How does a small binding protein hold on to a helical surface where acidic side chains sit among polar and hydrophobic ones? Burying a carboxylate costs it its water, and the interface has to make up that loss. The target here is a PucR C-terminal helix-turn-helix domain-containing protein from Selenomonas ruminantium, and the binder is a nanobody.

Target sequence: MSLGRFHHPENGITCYEDLGVLKLLSHIRIEELDDFVQETLGPLVAYDDANKTDYLRTLEIYFQENESLPKAAERMFIHANTLRNRLKKIQDVLGVDLNRADRRVRFYVACQALRIIQHP

Starting nanobody: QVQLQESGGGLVQPGGSLRLSCAASGSSISGYMNGWYRQPPGKQREWVATINRGGSTNYADSVKGRFAISRDNAKNTVYLQMNDLKPEDTAVYYCNAIRRGATSWGQGTQVTVSS

Here is the predicted structure of the unmutated complex.
């Protein structure tokens, strides 16, 4: 995982905050951020709203735990198989394969952009 | 604040067609992602189709090739053309508008596919 590693900055390994992603995104016009967020996460946001689920939060925790199923499941107090099923549902809703690195990076950045939009 | 109203639902035989409309008021839909969702009897609401701000479309596999979403910004209306309808397409159909992480929903229109 090249982007979003949180290994503590030992030996030059960078974490998300060391990459300055939030700082870069904060300089982008809010309409452009919204377009990107809508294209990337819109279906999941709508799904959660309609069905009263927390799959967007599930995805955020998964990224915060460096895509470790065991660590994310432990943090969420659920079984690893339950988390795997949620991630499969998230992929179905978004229409993407989160096992591809370029897709994981896109979705991580979109989660950060959403935070900026909601906390201007 | 955008308000949405669906119309065009009804009873149709298998293989038939319907065109749903989603009229928007209170705001222009051109700044929103728009979508159609459906809620089959006794099930959760599921995604059907999306049209983004730039006009690109995407579809659930179950409707791909049979359904077409479109948007007419001048009429402030989103459409769902549904062809080759099947009994499993029976549901309440909802349109939505998404902007800045917030979703506005219509009230829904019933589509029933039965012989």

Nothing here has been assayed, so all structures and effects on binding are a model's predictions. Numbering runs sequentially along each chain, with no antibody scheme. Mutations are always in the nanobody, and each variant is compared with the baseline, meaning the best design so far.

At the start, CDR2 residues Asn52 and Arg53 meet target Glu39 and Asp35, respectively. In CDR3, Ile98 lies against target Gly42 and Ala46, while Arg100 reaches target Glu31 and Asp34. The framework also takes part, with Trp105 covering target Ala46 and Ala50.

Predicted binding, given p.Arg53Asn + p.Ile98Phe + p.Gly101Asp, drops. Asn53 gives up the salt bridge to target Asp35, Phe98 rests on the helix but loses the backbone hydrogen bond to target Gln38, and Asp101 in CDR3 finds no steady partner. Neighbouring Arg100 also loses its bridge to target Glu31. Any of these could contribute.

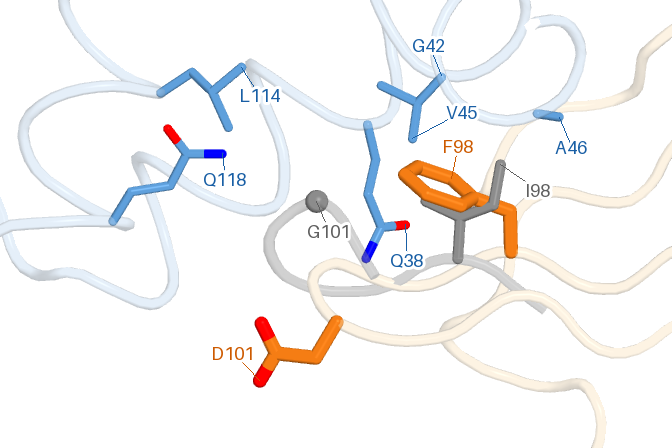
The p.Ile98Phe + p.Gly101Asp mutations, with old side chains gray, new ones orange, and target residues including Gln38, Gly42 and Val45 blue. Dashes in these pictures mark polar contacts in a single prediction; the text counts only contacts that most of the models share.

In silico, p.Ser56Arg should leave affinity about where it is. Ser56 in CDR2 has no lasting target contact, whereas arginine forms a salt bridge with target Glu39. The new pair brings no clear benefit, and the starting design remains the baseline.

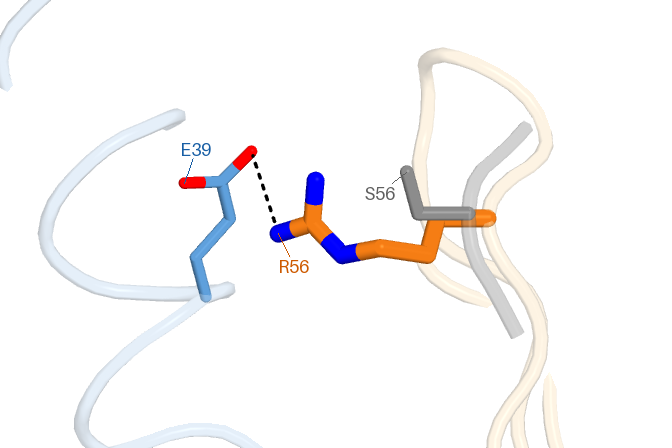
The p.Ser56Arg mutation beside target Glu39.

If p.Arg100Tyr is applied, binding is expected to stay flat. Tyrosine keeps the packing and backbone hydrogen bond with target Asp34, but loses arginine's contacts with target Ile30, Glu31 and Ile117. That suggests the salt bridge here is dispensable. The baseline keeps arginine.

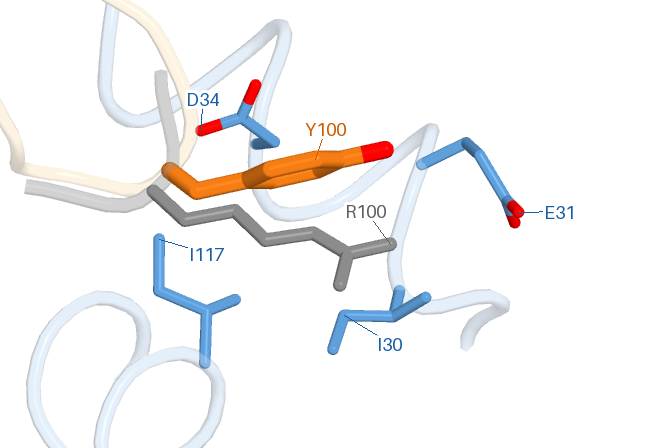
The p.Arg100Tyr mutation with target Ile30, Glu31, Asp34 and Ile117.

With p.Arg53Glu + p.Ile98Leu + p.Arg100Lys + p.Gly101Pro, modelled binding falls sharply. No reliable placement of the nanobody emerges, so there are no new contacts to read. Plausibly, Glu53 repels target Asp35 or proline restricts the CDR3 backbone.

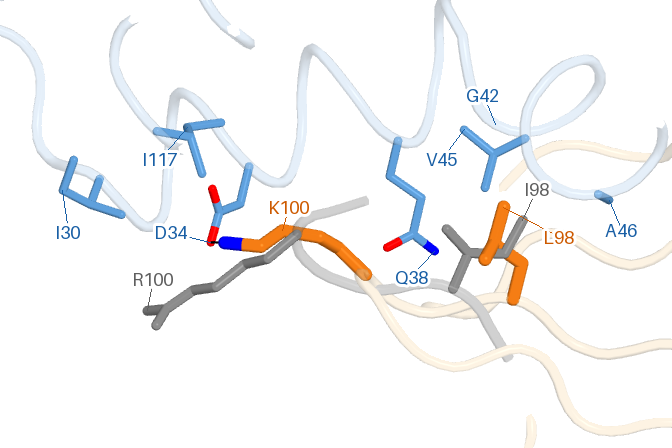
The p.Ile98Leu + p.Arg100Lys mutations with target Asp34, Gln38 and Gly42.

By computation, p.Asn52Ser should make little difference to affinity. Asparagine's hydrogen bond to target Glu39 gives way to simple contact from the shorter serine, apparently an even trade. The mutation is not kept.

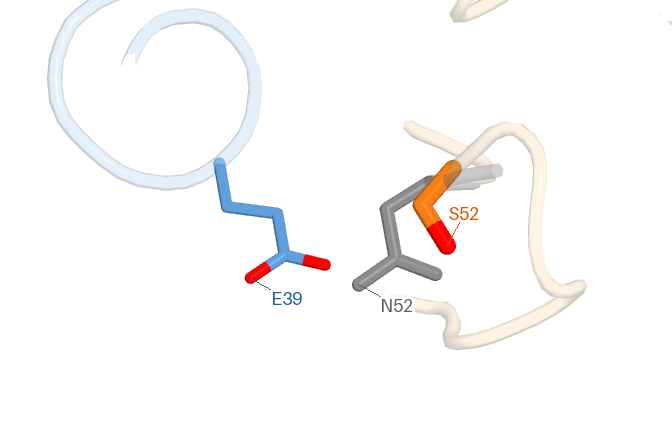
The p.Asn52Ser mutation next to target Glu39.

Apply p.Gly54Lys + p.Ile98Met + p.Gly101Leu, and predicted binding goes up substantially. Lys54 in CDR2 makes a salt bridge to target Glu32, where glycine had no partner. Flexible, unbranched Met98 retains isoleucine's contacts and adds packing against target Gln38 and Val45. Leu101 settles on target Val45 and Leu114, which glycine only grazed, and binder residues 99, 100 and 101 all gain backbone hydrogen bonds to target Gln38.

Covering that hydrophobic patch may seat the whole loop better, although the three mutations cannot be credited separately. This variant becomes the baseline.

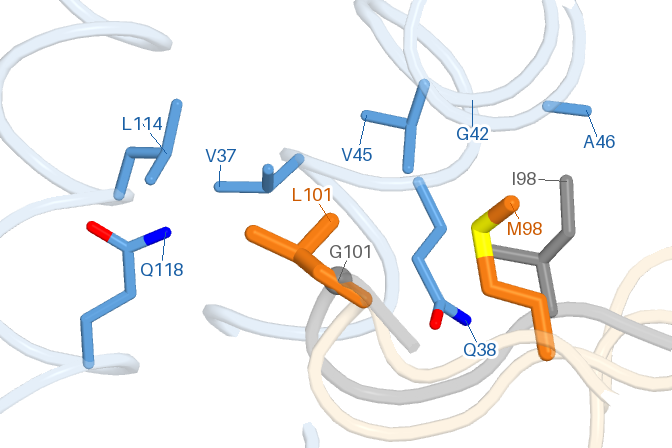
The p.Ile98Met + p.Gly101Leu mutations among target Gln38, Val45, Ala46 and Leu114.

Computed binding, given p.Met33Asn + p.Arg53His + p.Lys54Arg + p.Met98Ser, drops steeply. Asn33 in CDR1 touches target Gln38 as methionine did, but the salt bridges to target Asp35 and Glu32 both disappear, even though position 54 stays positive. Ser98 is probably too short to replace methionine's packing along the helix.

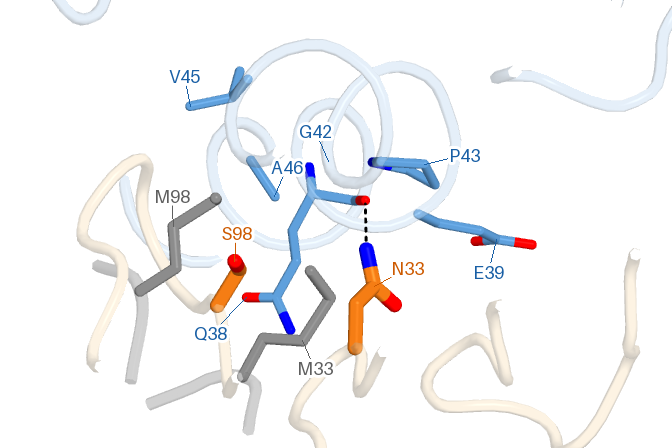
The p.Met33Asn + p.Met98Ser mutations with target Gln38, Gly42 and Val45.

In silico, p.Leu101Tyr should lower affinity a great deal. Tyrosine keeps contact with target Leu114 but leaves target Val45 for Ile117 and Gln118. The backbone bonds from binder residues 99 to 101 to target Gln38 vanish, as does Lys54's salt bridge. The larger ring seems to push the loop out of position.

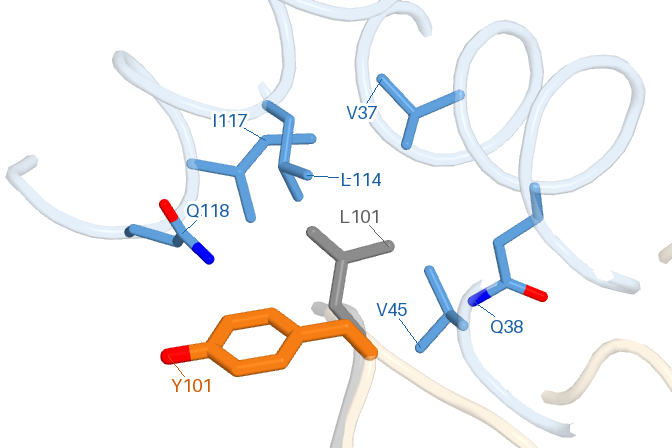
The p.Leu101Tyr mutation with target Val45, Leu114, Ile117 and Gln118.

If p.Arg99Ser is introduced, binding is predicted to go down. Binder residues 99 and 100 both lose their backbone hydrogen bonds to target Gln38. Since serine offers the same backbone atoms, arginine may be helping indirectly, by supporting the shape of CDR3.

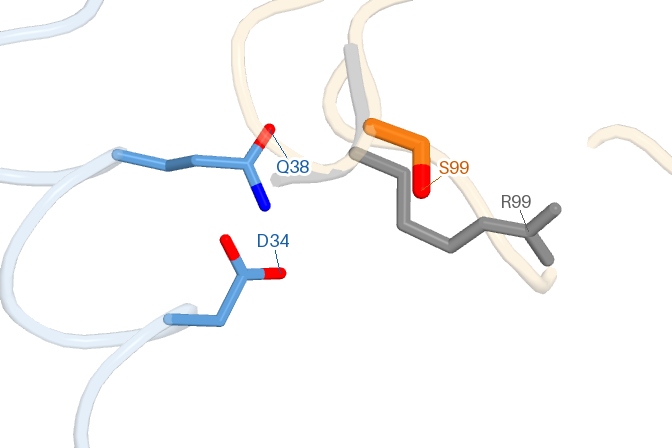
The p.Arg99Ser mutation near target Asp34 and Gln38.

With p.Ser56Arg on the current baseline, modelled binding rises. Where serine made no stable contact, arginine both pairs with target Glu39 and packs against it. The same mutation is neutral in the starting design, so its value apparently depends on the changes at 54, 98 and 101. It is carried forward.

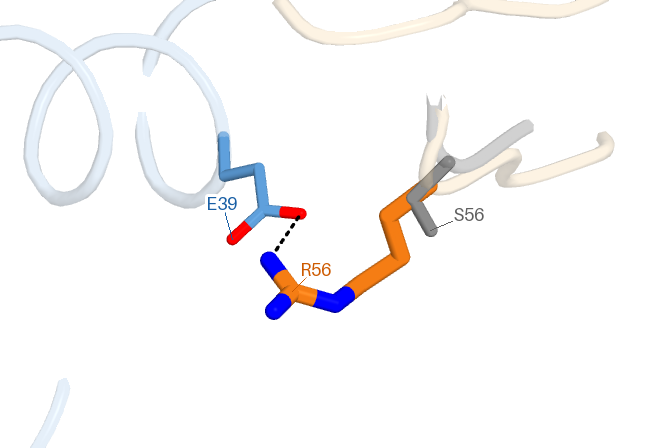
The p.Ser56Arg mutation and target Glu39.

By computation, p.Ile29Val + p.Asn52Ser + p.Asn58Lys + p.Thr103Asn should raise affinity. Two CDR2 asparagines that only brushed target Glu39 are replaced by Ser52, which hydrogen bonds to it, and Lys58, which bonds to its backbone. In CDR3, Asn103 rests on target Asp49, which threonine hardly reached. Position 29 in CDR1 has no steady contact before or after. All four mutations join the baseline.

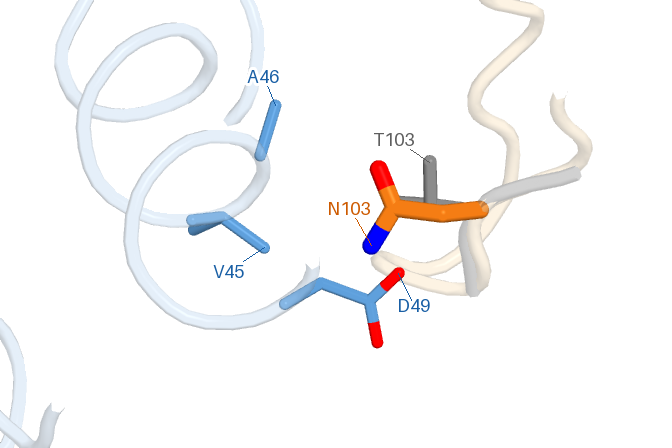
The p.Thr103Asn mutation with target Val45, Ala46 and Asp49.

Introduce p.Arg53Val + p.Arg56Glu + p.Asn96Gly, and expected binding goes far down. The salt bridges to target Asp35 and Glu39 are lost, and binder Ser52 and Lys58 let go of that glutamate too. Charge repulsion from Glu56 is a likely contributor. Gly96 gives up only a marginal contact with target Ala46, though it might loosen CDR3.

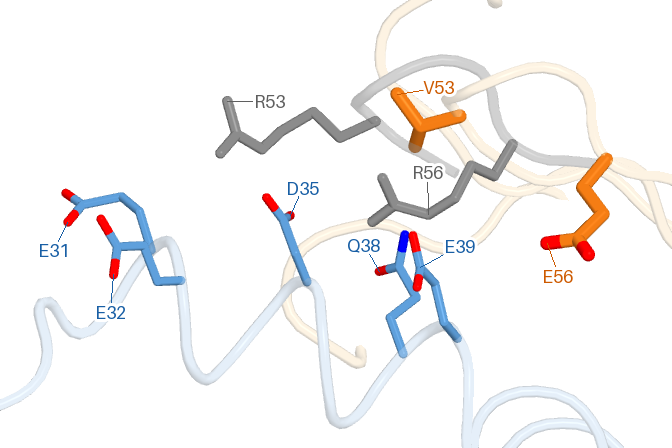
The p.Arg53Val + p.Arg56Glu mutations with target Glu32, Asp35 and Glu39.

Predicted binding, given p.Leu101Asn, drops. In this baseline leucine covers target Val37, Val45 and Leu114, whereas the similarly sized but polar asparagine only skims target Leu114 and Gln118. Binder residues 98, 99 and 101 lose their backbone bonds to target Gln38, consistent with hydrophobic packing holding those bonds in place.

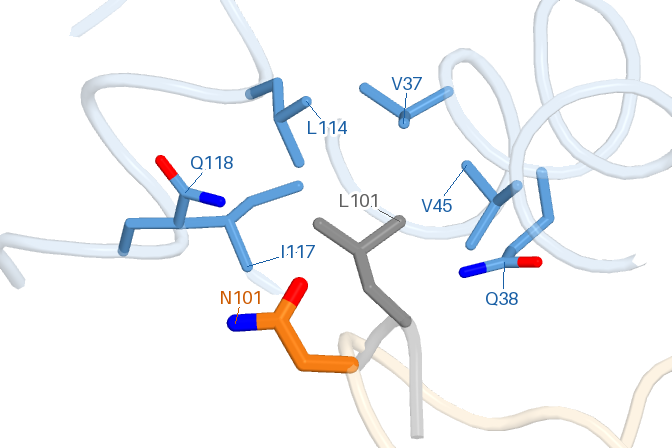
The p.Leu101Asn mutation among target Val37, Gln38, Val45 and Leu114.

In silico, p.Gly31Asp + p.Ser52Asn + p.Lys58Asn should not appreciably alter affinity. Asn52 loses serine's hydrogen bond to target Glu39, while Asn58 makes one in place of lysine's bond to the backbone. Arg53 loses its packing on target Asp35, and position 31 in CDR1 stays off the interface. The baseline is unchanged, but the two reversions hint that Ser52 and Lys58 are not the main source of the earlier four-mutation gain.

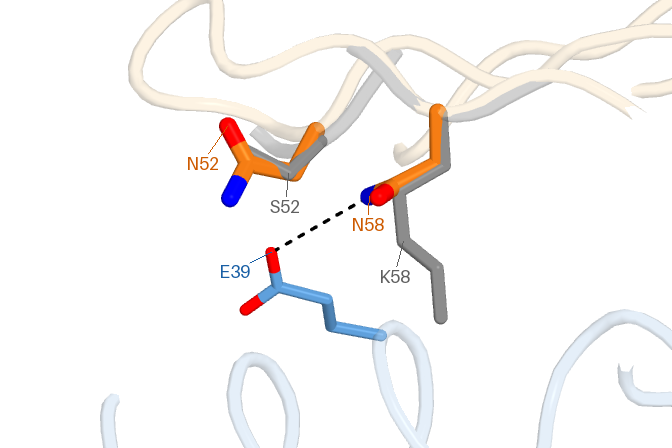
The p.Ser52Asn + p.Lys58Asn mutations around target Glu39.

If p.Arg56Glu + p.Arg99Gly + p.Arg100Ile + p.Asn103Asp is applied, computed binding goes down heavily. The complex is too uncertain for contacts to explain this. Removing three arginines and adding two acids is, however, likely to be costly against an acidic surface.

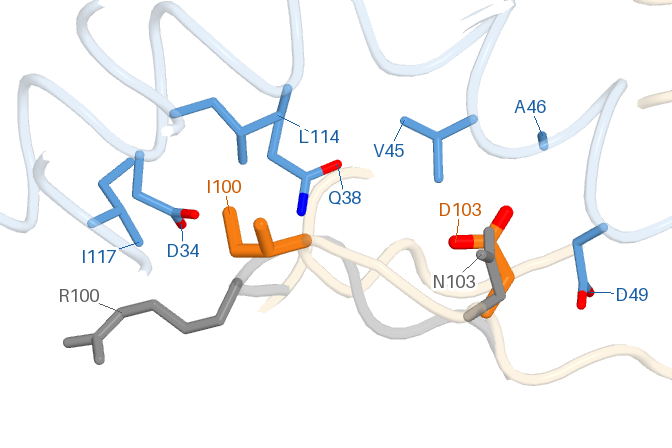
The p.Arg100Ile + p.Asn103Asp mutations with target Asp34, Gln38 and Asp49.

With p.Asn103Tyr, modelled binding drops sharply. Tyrosine keeps the packing on target Asp49, adds a hydrogen bond to it and reaches target Val45. Elsewhere, binder Arg100 gains contact with target Ile117, and binder Lys58 loses its bond to the target backbone. These contacts do not account for so large a loss.

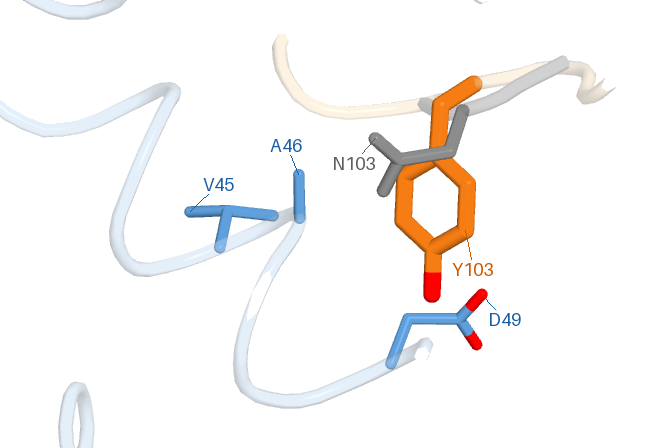
The p.Asn103Tyr mutation beside target Val45, Ala46 and Asp49.

By computation, p.Ser52Ala + p.Lys54Ile + p.Leu101Arg should lower affinity. Ala52 drops the hydrogen bond to target Glu39, and Ile54 cannot pair with target Glu32. Arg101 still lies on target Val45 and Leu114, presumably through its aliphatic stem, but binder residues 98, 99 and 101 lose their backbone bonds to target Gln38.

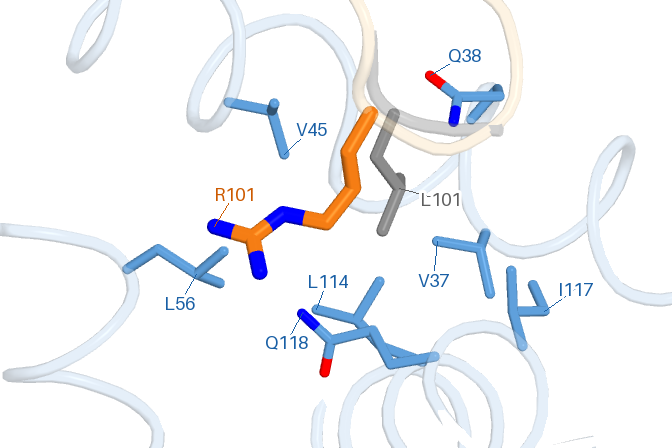
The p.Leu101Arg mutation with target Val37, Gln38, Val45 and Leu114.

Apply p.Met98His, and predicted binding goes down a long way. Histidine touches target Gln38 and Val45 but no longer Gly42 or Ala46, and the backbone bonds from binder residues 98 to 100 to target Gln38 are gone. A rigid, polar ring probably cannot follow the helix surface as methionine does.

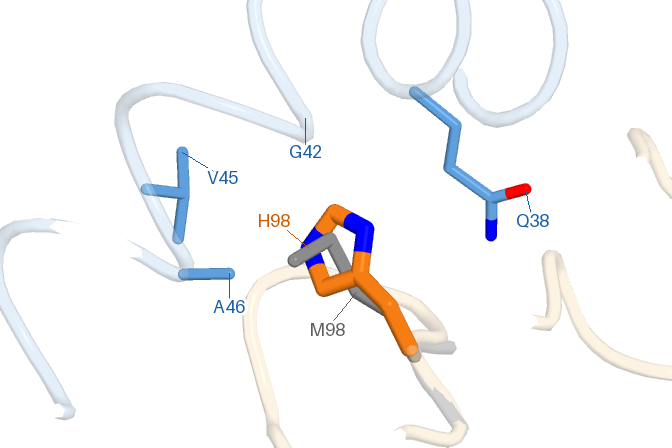
The p.Met98His mutation with target Gln38, Gly42, Val45 and Ala46.

Expected binding, given p.Ser52Ala + p.Asn96Tyr + p.Arg100Lys + p.Asn103Thr, falls steeply. Tyr96 gains packing on target Ala46, and framework Tyr37 picks up contacts too. Against that, Ala52 loses its hydrogen bond to target Glu39, Lys100 leaves target Ile30 and Asp34, and Thr103 scarcely reaches target Asp49. Binder Leu101 also comes off target Leu114, suggesting that CDR3 has shifted, though no single mutation can be blamed.

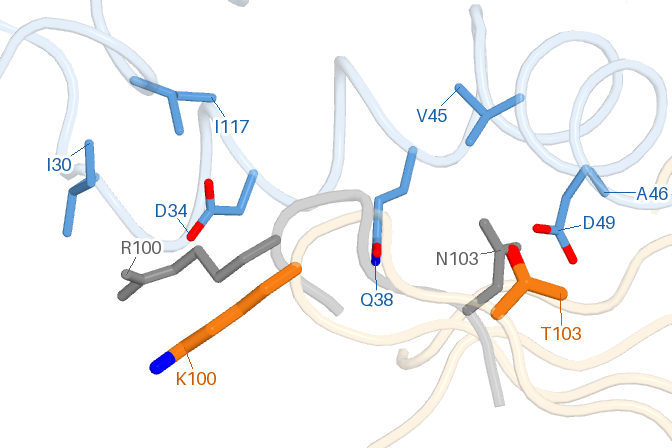
The p.Arg100Lys + p.Asn103Thr mutations with target Ile30, Asp34, Gln38 and Asp49.

The best design overall therefore carries p.Ile29Val + p.Asn52Ser + p.Gly54Lys + p.Ser56Arg + p.Asn58Lys + p.Ile98Met + p.Gly101Leu + p.Thr103Asn. It is predicted to bind far better than the starting nanobody, with a confidently modelled interface.

Final sequence: QVQLQESGGGLVQPGGSLRLSCAASGSSVSGYMNGWYRQPPGKQREWVATISRKGRTKYADSVKGRFAISRDNAKNTVYLQMNDLKPEDTAVYYCNAMRRLANSWGQGTQVTVSS

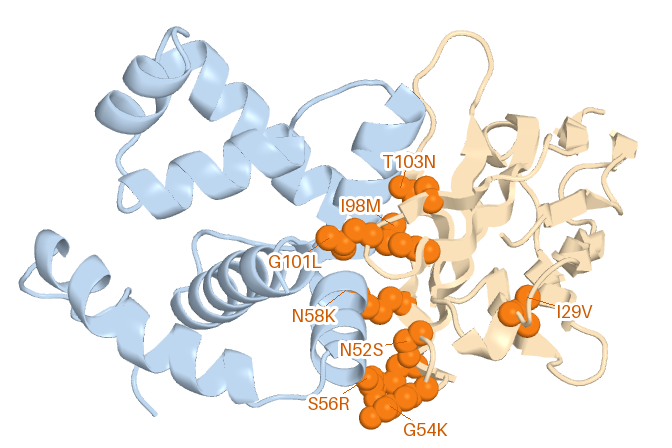
The whole final complex, with the target pale blue, the nanobody pale orange and the side chains that differ from the start as orange spheres.

For this target, the predictions favor a CDR3 that combines aliphatic packing with backbone hydrogen bonds. That means flexible Met98 across target Gly42, Val45 and Ala46, Leu101 on target Val37, Val45 and Leu114, and Arg99 retained, with residues 98 to 101 all bonding to target Gln38. Position 100 sits on target Asp34 and accepts tyrosine as well as arginine, at least in the starting design. Compact Asn103 and framework Trp105 cover the region around target Asp49.

In CDR2 they favor positive side chains, with Arg53, Lys54 and Arg56 meeting target Asp35, Glu32 and Glu39, respectively, while positions 52 and 58 tolerate some polar exchanges. They disfavor variants that strip or reverse the charges at 53, 54 and 56, put polar residues at 98 or 101, or place rings at 98, 101 or 103, even when a ring appears to add contacts.